# Side-chain swaps in a minibinder against an RlpA-like protein

The target was an RlpA-like double-psi beta-barrel domain-containing protein from Allacma fusca, possibly one domain of the full protein.

Target sequence: MAGYQTLLVLSLCFMAGSQAAKCVYYGSPSETGEQTATGESFNPMGMTTAALPYLPFGTMLQVTNQRTGGSIVVRVNDRFGAPPSEDTLDLTYGAFGALANHDDGVFPCTYTIMN

Starting binder, 70 residues: NELLDYLEELVDESDEDDYEEIMDIFYEEYSVMFDELINSPNINKERVKEFRRLMKIMRRFLKKYRRRAQ

Co-folded model of the target and the binder:
Amino acid sequence: MAGYQTLLVLSLCFMAGSQAAKCVYYGSPSETGEQTATGESFNPMGMTTAALPYLPFGTMLQVTNQRTGGSIVVRVNDRFGAPPSEDTLDLTYGAFGALANHDDGVFPCTYTIMN
Amino acid sequence: NELLDYLEELVDESDEDDYEEIMDIFYEEYSVMFDELINSPNINKERVKEFRRLMKIMRRFLKKYRRRAQ
């Protein structure tokens, strides 16, 4: 009896930490000098992402490519306009390139909120 | 791309009353293009460029109405 409850709780904790998402990207190595929604200078090669407002600025995300299992950490520092019901991360050019070929354009991902 | 040229003009000529309609158009096109790319058996660099152009147009539209969207 107690063993079942313990396994269920641990399973829910792990599952609750992971969210399926669509990973896309913006920017290019030559796109500099613009500001993100936080007002910081856009770094197309930085480990940051645009996200919808339910992910506050400064949130650290561990992002995993579902096709490869590759993983990186990004910081939310920008906004973009996917539908509110869509879990989309608009990665920088560099962050996307760390997980996939840019020619793929998109990939299925998951993320967990760190902290 | 005639659709993307149209969307750019729509954004440029838009006012606040158009916000919901234009966002619905972006959401539909985003979903279609994303599904096309993720399910494609072959890399299509031109479709990737078109998708990225759609996303740029959408970002420009949202910047235009950012304060209203809050």
């Amino acid at each position: 009896m107690a063993g079942y409850q313990t396994l269920l709780v641990l399973s829910l904790c792990f599952m609750a930490g992971s969210q399926a998402a669509k990973c896309v990207y913006y920017g290019s190595p030559s796109e500099t000098g613009e500001q993100t929604a936080t007002g910081e200078s856009f770094n197309p090669m930085g480990m940051t992402t645009a996200a919808l407002p339910y992910l506050p600025f400064g949130t650290m995300l561990q992002v995993t490519n579902q096709r490869t299992g590759g993983s990186i950490v990004v910081r939310v520092n920008d906004r973009f306009g996917a539908p509110p019901s869509e879990d989309t991360l608009d990665l920088t050019y560099g962050a996307f390139g760390a997980l996939a070929n840019h020619d793929d354009g998109v990939f299925p991902c998951t993320y967990t909120i760190m902290n | 791309n005639e659709l993307l040229d149209y969307l750019e003009e729509l954004v440029d000529e838009s006012d606040e009353d158009d916000y919901e309609e234009i966002m619905d158009i972006f959401y539909e096109e985003y979903s279609v293009m994303f599904d096309e790319l993720i399910n494609s058996p072959n890399i299509n660099k031109e479709r990737v460029k078109e998708f990225r152009r759609l996303m740029k147009i959408m970002r420009r539209f949202l910047k235009k109405y950012r304060r209203r969207a809050q």

The site on the target spanned strand residues Lys22 to Tyr26, a loop region running from Asp78 through Phe80 to Pro83, the nearby Asp90, and the stretch from Asp103 to Pro108. The binder faced it mainly with helices 2 and 3. All structures and outcomes came from computational prediction, with nothing measured at the bench. Each step applied binder swaps to the best design so far and was compared with that design.

## Step 1: Phe34→Lys + Ile38→Thr + Arg52→His + Arg59→Glu

These swaps came out far behind in the prediction and were discarded. No reliable pose emerged. Phe34 and Ile38 in helix 2 had covered target Val106, while in helix 3 Arg52 had rested on target Tyr25 and Arg59 had formed salt bridges with target Asp78 and Asp90. Lost hydrophobic packing and an acid placed near those aspartates were both plausible causes.

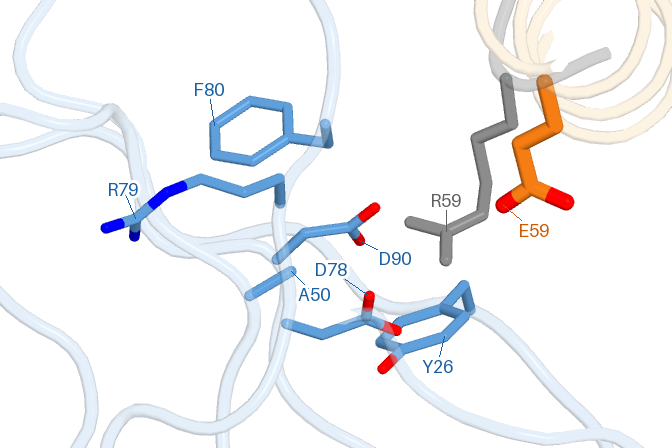
Arg59→Glu laid onto the earlier pose near target Asp78 and Asp90, with the old side chain gray, the new one orange and target residues blue. Only one of the repeated predictions is pictured each time, with dashes for its possible hydrogen bonds; some don't hold up in repeat predictions, and the text doesn't count them.

## Step 2: Lys63→Val

Lys63→Val was predicted to bind more weakly and was not kept. The helix 3 lysine had only grazed target Glu34, and valine found no lasting partner. Binder Ile38 also lost its packing on target Phe107 and Pro108. Removing a positive charge near an acid may have mattered, though the distant change had no clear explanation.

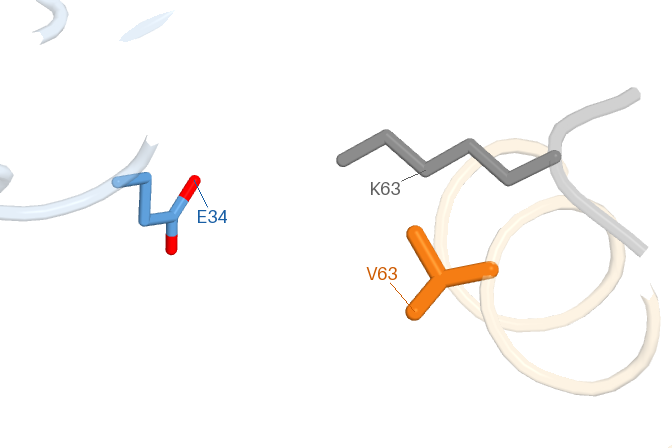
Lys63→Val beside target Glu34.

## Step 3: Tyr27→Phe + Lys45→Arg + Arg52→Glu

The prediction put this variant far behind, without a dependable pose, and it was dropped. Tyr27 in helix 2 had lain on target Ala82, Pro83 and Pro84. Lys45 in helix 3 had paired with target Asp103, and Arg52 had hydrogen-bonded to the target's Gly27 backbone. The charge reversal at 52 was the most drastic swap chemically, but its effect was not isolated.

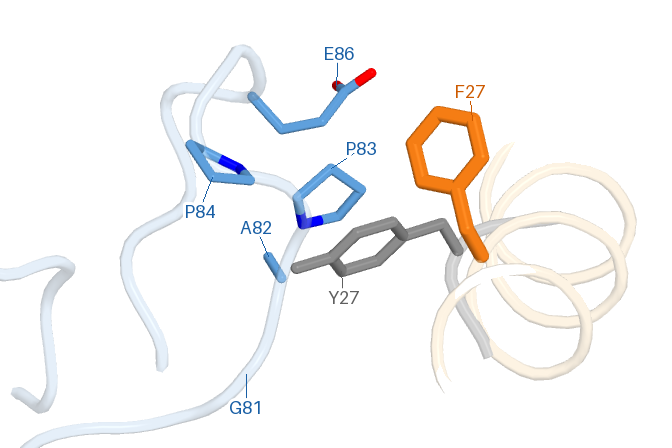
Tyr27→Phe laid onto the earlier pose near target Ala82, Pro83 and Pro84.

## Step 4: Phe34→Leu

Phe34→Leu was predicted to bind more tightly and became the best design so far. Leucine kept the ring's contacts with target Lys22 and Val106 but gave up Val24. Binder Ser31 gained a hydrogen bond to target Glu86, and Ile38 reached target Lys22, although some packing on target Val106 and Phe107 was lost elsewhere. A smaller hydrophobic side chain may have let helix 2 settle more favorably.

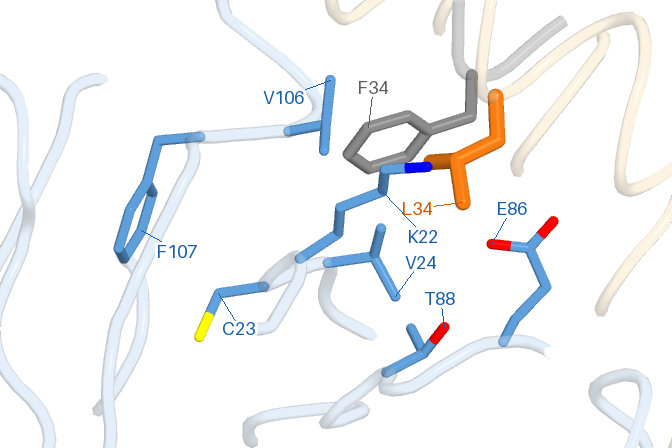
Phe34→Leu among target Lys22, Val24, Glu86 and Val106.

## Step 5: Tyr27→Met + Arg52→Thr + Arg59→Phe + Leu62→Met

This combination was predicted to destabilize the complex greatly and was set aside. It could not be placed with confidence. Phenylalanine could not replace Arg59's salt bridges or its hydrogen bond to the target's Arg79 backbone, a likely cost. The contacts of Tyr27 and Arg52 were also at stake, whereas Leu62 in helix 3 had merely brushed target Phe80 and Gly81.

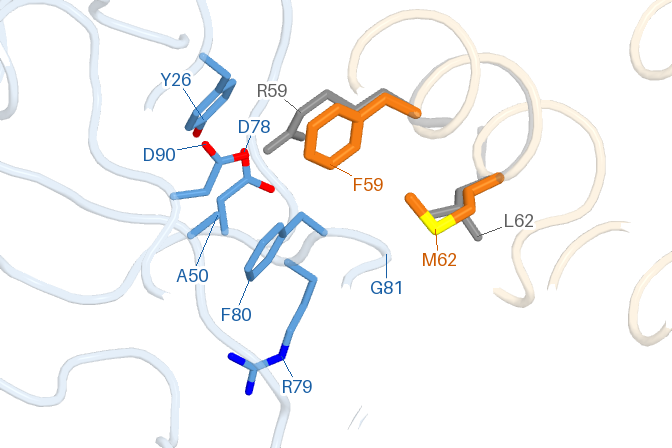
Arg59→Phe and Leu62→Met laid onto the earlier pose near target Asp78, Phe80, Gly81 and Asp90.

## Step 6: Tyr30→Phe + Ile38→Leu + Leu62→Gln

These swaps came out ahead in the prediction and were carried forward. Phe30 in helix 2 lost the tyrosine's hydrogen bond to target Thr88, stayed on Ala82 and Pro83, and added Glu86. Leu38 kept the isoleucine's contacts, including a backbone hydrogen bond to target Arg67, and reached Phe107. Gln62 replaced a marginal contact with a hydrogen bond to the target's Gly81 backbone. Fuller packing and an amide suited to exposed backbone could each have contributed.

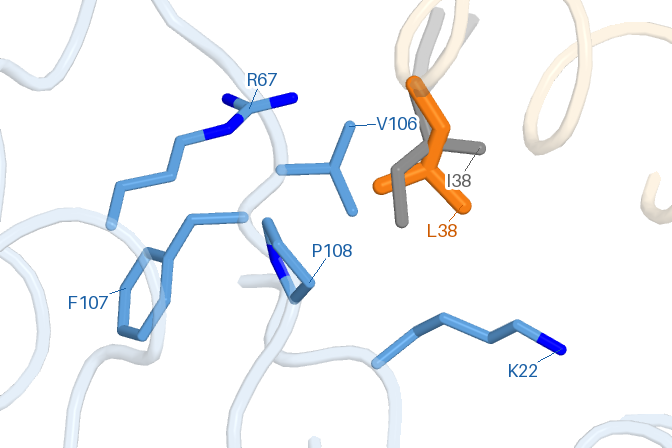
Ile38→Leu against target Lys22, Arg67, Val106, Phe107 and Pro108.

## Step 7: Leu34→Asn + Lys45→Asn + Arg52→Trp

Predicted binding was much weaker, with no trustworthy pose, so the swaps were rejected. Asparagine put a polar group where Leu34 had packed on target Lys22, Glu86 and Val106, and at 45 it removed the charge that paired with target Asp103. Tryptophan added bulk where Arg52 had met target Tyr25. Any of these could have been responsible.

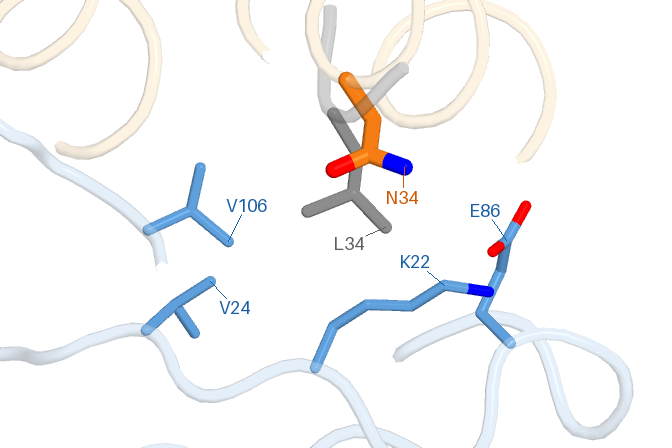
Leu34→Asn laid onto the earlier pose near target Lys22, Glu86 and Val106.

## Step 8: Leu38→Lys + Val48→Met + Gln62→Ala

This set fell far behind in the prediction and was not retained. Its pose was uncertain. Lysine brought a positive charge to a largely hydrophobic patch flanked by target Lys22 and Arg67, probably a poor match. Methionine lengthened a helix 3 side chain that had sat against target Gly105, and alanine could not supply Gln62's side-chain hydrogen bonding.

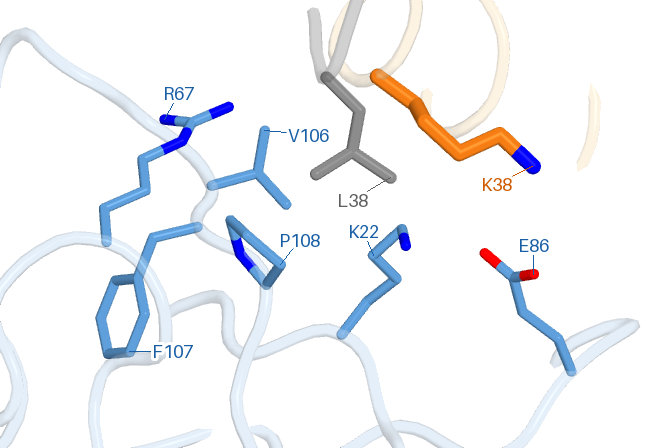
Leu38→Lys near target Lys22, Arg67, Val106 and Phe107.

## Step 9: Leu38→Ile + Met55→Trp + Arg59→Pro

The variant was predicted to bind much more weakly and was abandoned. Ile38 held the same partners as leucine, and Trp55 in helix 3 extended from target Val24 to Phe80, Ala82 and Asp90. Pro59, however, lost all of the arginine's contacts, including packing on target Tyr26. That loss, together with proline's tendency to break helices, probably outweighed any benefit from the larger ring.

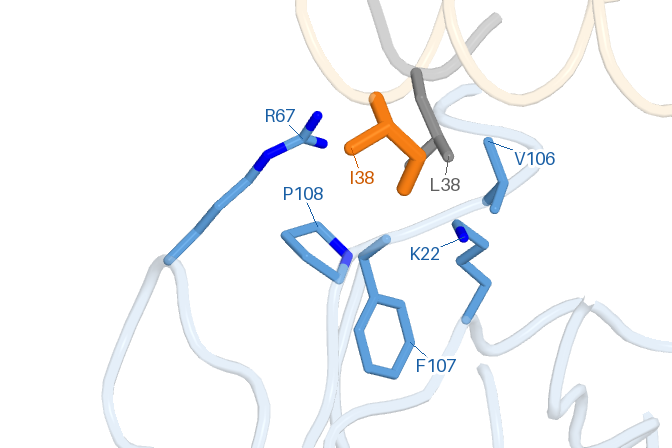
Leu38→Ile beside target Lys22, Val106, Phe107 and Pro108.

## Step 10: Asp18→Asn + Tyr27→His + Asp35→Ser + Ser40→Ala

Together these swaps were predicted to stabilize the complex, giving a new best design so far. His27 stayed on target Ala82 and Pro83, left Pro84, and gained a hydrogen bond to the Gly81 backbone. Ser35 removed a helix 2 acid that had sat close to target Glu86. Loop positions 18 and 40 made no stable contact before or after. The new bond and reduced repulsion were both reasonable explanations, but could not be separated.

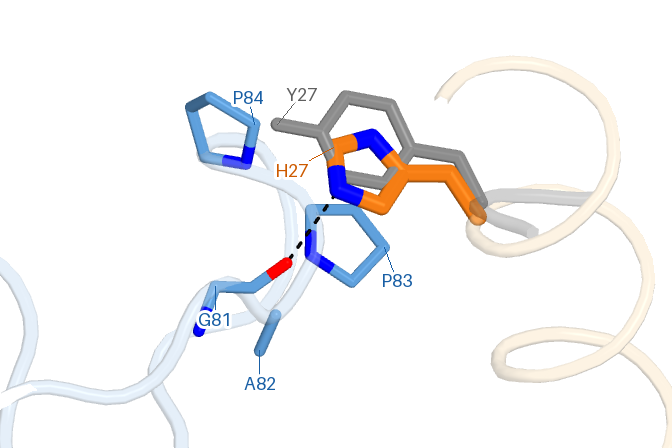
Tyr27→His along target Gly81, Ala82, Pro83 and Pro84.

## Step 11: Arg52→Gln

Arg52→Gln left predicted binding about the same, and arginine stayed. Glutamine still packed on target Tyr25 and hydrogen-bonded to that residue's backbone instead of Gly27's. The position therefore appeared not to need a positive charge, which cautioned against blaming earlier setbacks on the loss of Arg52 alone.

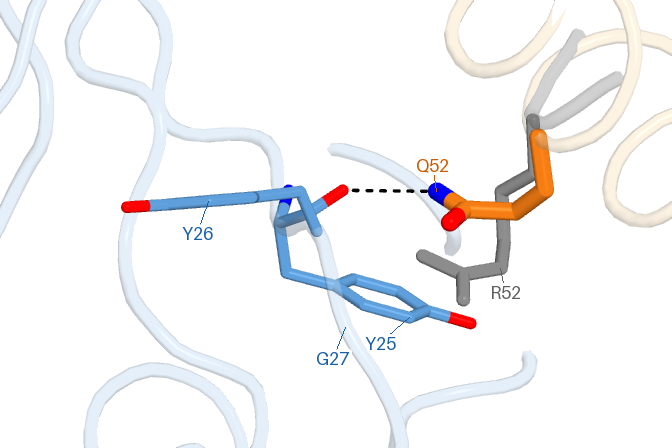
Arg52→Gln next to target Tyr25, Tyr26 and Gly27.

## Step 12: Phe51→Tyr + Lys56→Leu + Arg59→Gly

A large destabilization was predicted for these helix 3 swaps, and they were discarded. No convincing pose was found. Phe51 had packed on target Val24, and Lys56 had only skimmed target Glu31. Glycine removed the side chain that engaged target Asp78 and Asp90 and may have loosened the helix, making it the likeliest cause, though the added hydroxyl at 51 could also have interfered.

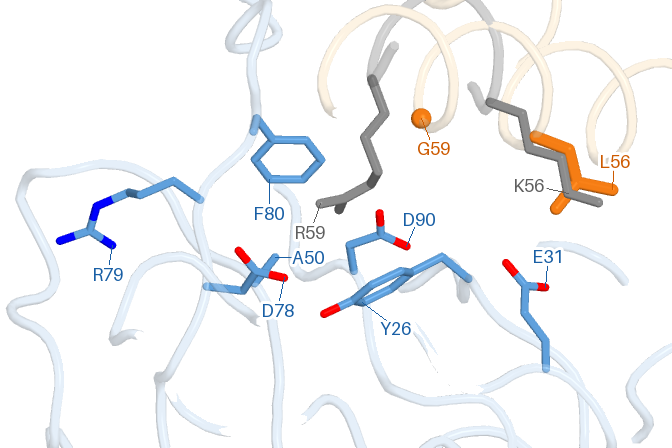
Arg59→Gly and Lys56→Leu near target Glu31, Asp78 and Asp90.

## Step 13: Gln62→Arg

The prediction was essentially unchanged by Gln62→Arg, so glutamine was retained. Arginine packed on target Phe80 and Gly81 but lacked the hydrogen bond to the Gly81 backbone, and binder His27 lost contact with target Ala82. That bond seemed dispensable, perhaps because the extra packing compensated.

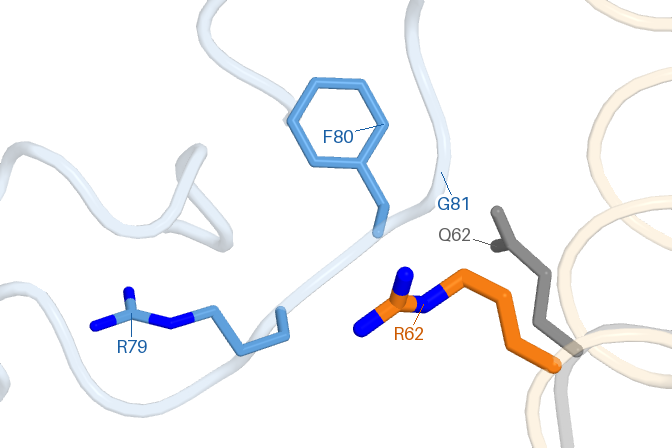
Gln62→Arg beside target Arg79, Phe80 and Gly81.

## Step 14: Phe30→His + Arg59→Ile + Gln62→Asn + Arg66→Lys

This group finished far behind in the prediction and was not adopted. His30 moved from target Ala82 and Pro83 to Pro84 and Ser85, hydrogen-bonding to the serine. Ile59 touched only target Gly81, leaving the aspartates without their binder partner. Asn62 kept the bond to the target's Gly81 backbone, and loop position 66 remained out of contact. The new polar contacts apparently could not offset the losses at 30 and 59.

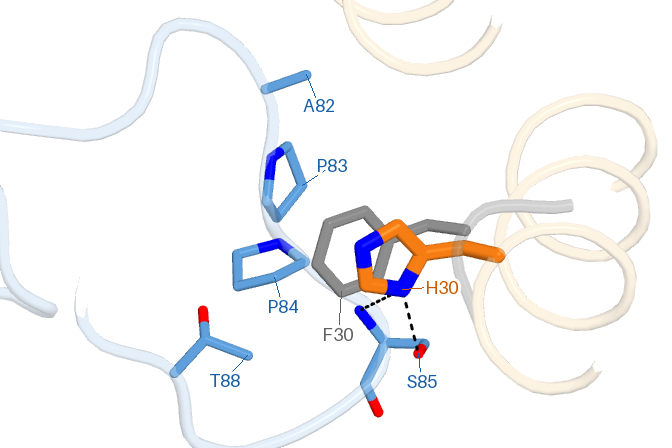
Phe30→His near target Ala82, Pro83, Pro84 and Ser85.

## Step 15: Leu37→Trp + Lys56→His + Arg59→Met

Much weaker binding was predicted, with no well-supported pose, and the variant was dropped. Leu37 in helix 2 and Lys56 had made only glancing contacts, with target Val106 and Glu31 respectively. Methionine offered much of arginine's length without its charge, so the result was consistent with a need for the salt bridges at 59. Crowding by tryptophan remained another possibility.

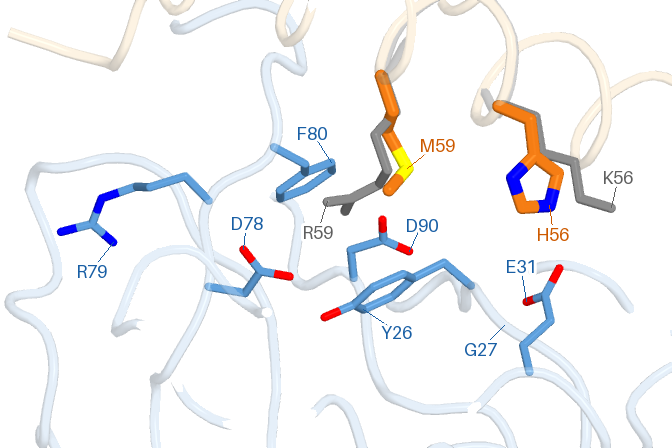
Arg59→Met and Lys56→His laid onto the earlier pose near target Glu31, Asp78 and Asp90.

## Step 16: Met23→Asn + Ile43→Pro + Arg66→Pro

These swaps were predicted to tighten binding and were carried forward. Asn23 in helix 2 gave up a faint contact with target Gly81, Pro43 packed on target Asp103 as isoleucine had, and position 66 still had no steady partner. Elsewhere, binder Phe30, Met55 and Met58 all gained packing on target Phe80. The prolines may have stiffened their loops, but the swapped residues' own contacts did not explain the gain.

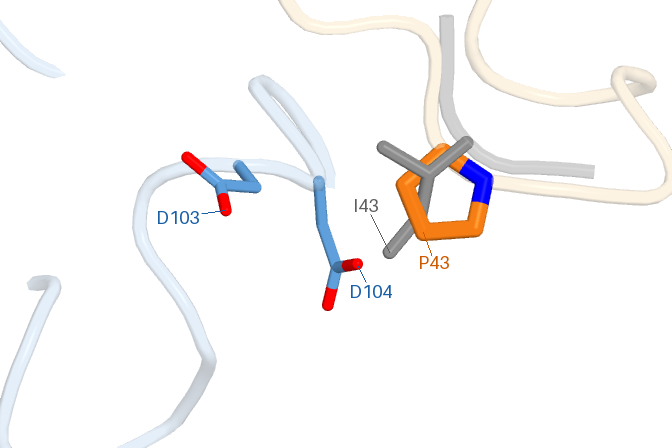
Ile43→Pro beside target Asp103 and Asp104.

## Step 17: Phe30→Ala

Phe30→Ala was predicted to destabilize the complex severely, and phenylalanine was kept. The ring had packed on target Phe80, Ala82, Pro83 and Glu86, whereas alanine reached only Pro84. Binder His27 lost its earlier contacts and bonded to the target's Pro83 backbone instead, while binder Ser31 and Leu34 picked up target Pro84. This single swap suggested that the ring held helix 2 in register against the target loop.

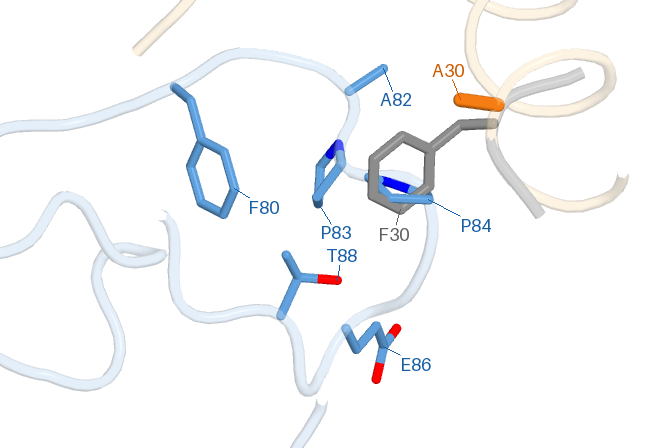
Phe30→Ala among target Phe80, Ala82, Pro83, Pro84 and Glu86.

## Step 18: Leu38→Ile + Arg59→Glu + Gln62→Leu

The variant came out far behind in the prediction, lacked a credible pose, and was rejected. Ile38 gave up the leucine that packed on target Val106 and Phe107, and Leu62 removed the amide beside target Gly81. Both residues had been accommodated in the starting design, so repulsion between Glu59 and target Asp78 and Asp90 was the more probable cause.

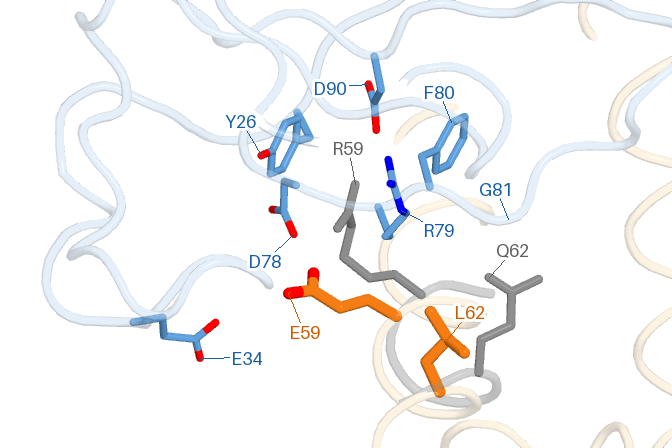
Arg59→Glu and Gln62→Leu laid onto the earlier pose near target Asp78, Gly81 and Asp90.

## The final design

The best design overall came from step 16 and carried Asp18→Asn + Met23→Asn + Tyr27→His + Tyr30→Phe + Phe34→Leu + Asp35→Ser + Ile38→Leu + Ser40→Ala + Ile43→Pro + Leu62→Gln + Arg66→Pro. It came out far ahead of the starting design in the prediction, with a confidently modelled interface.

Final sequence: NELLDYLEELVDESDEDNYEEINDIFHEEFSVMLSELLNAPNPNKERVKEFRRLMKIMRRFQKKYPRRAQ

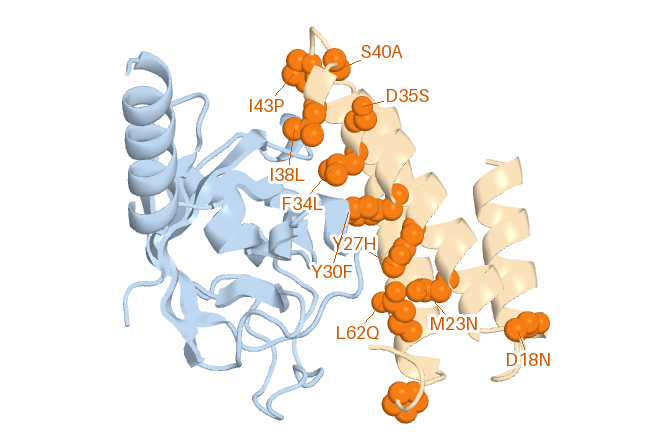
The whole final complex, with the target pale blue, the binder pale orange and side chains that differ from the start as orange spheres.

## What the target wanted from a binder

On helix 2, the predictions favored an aromatic ring at binder position 30 against target Phe80, Ala82 and Pro83, and leucine over phenylalanine at 34 beside target Lys22 and Val106. Single swaps supported the ring at 30 and the leucine at 34. Grouped swaps also favored hydrophobic leucine at 38, histidine at 27 beside the target's Gly81 backbone, and a neutral residue at 35 near target Glu86.

On helix 3, they favored arginine at 59, facing target Asp78 and Asp90. Every variant lacking it fell far behind, although it was never swapped alone. Lys45 paired with target Asp103, Met55 and Met58 covered target Phe80, and lysine was preferred to valine at 63. Positions 52 and 62 accepted either arginine or glutamine.

The predictions argued against shrinking position 30 and, less directly, against polar or charged side chains at 34 and 38 or any of the tested replacements for Arg59.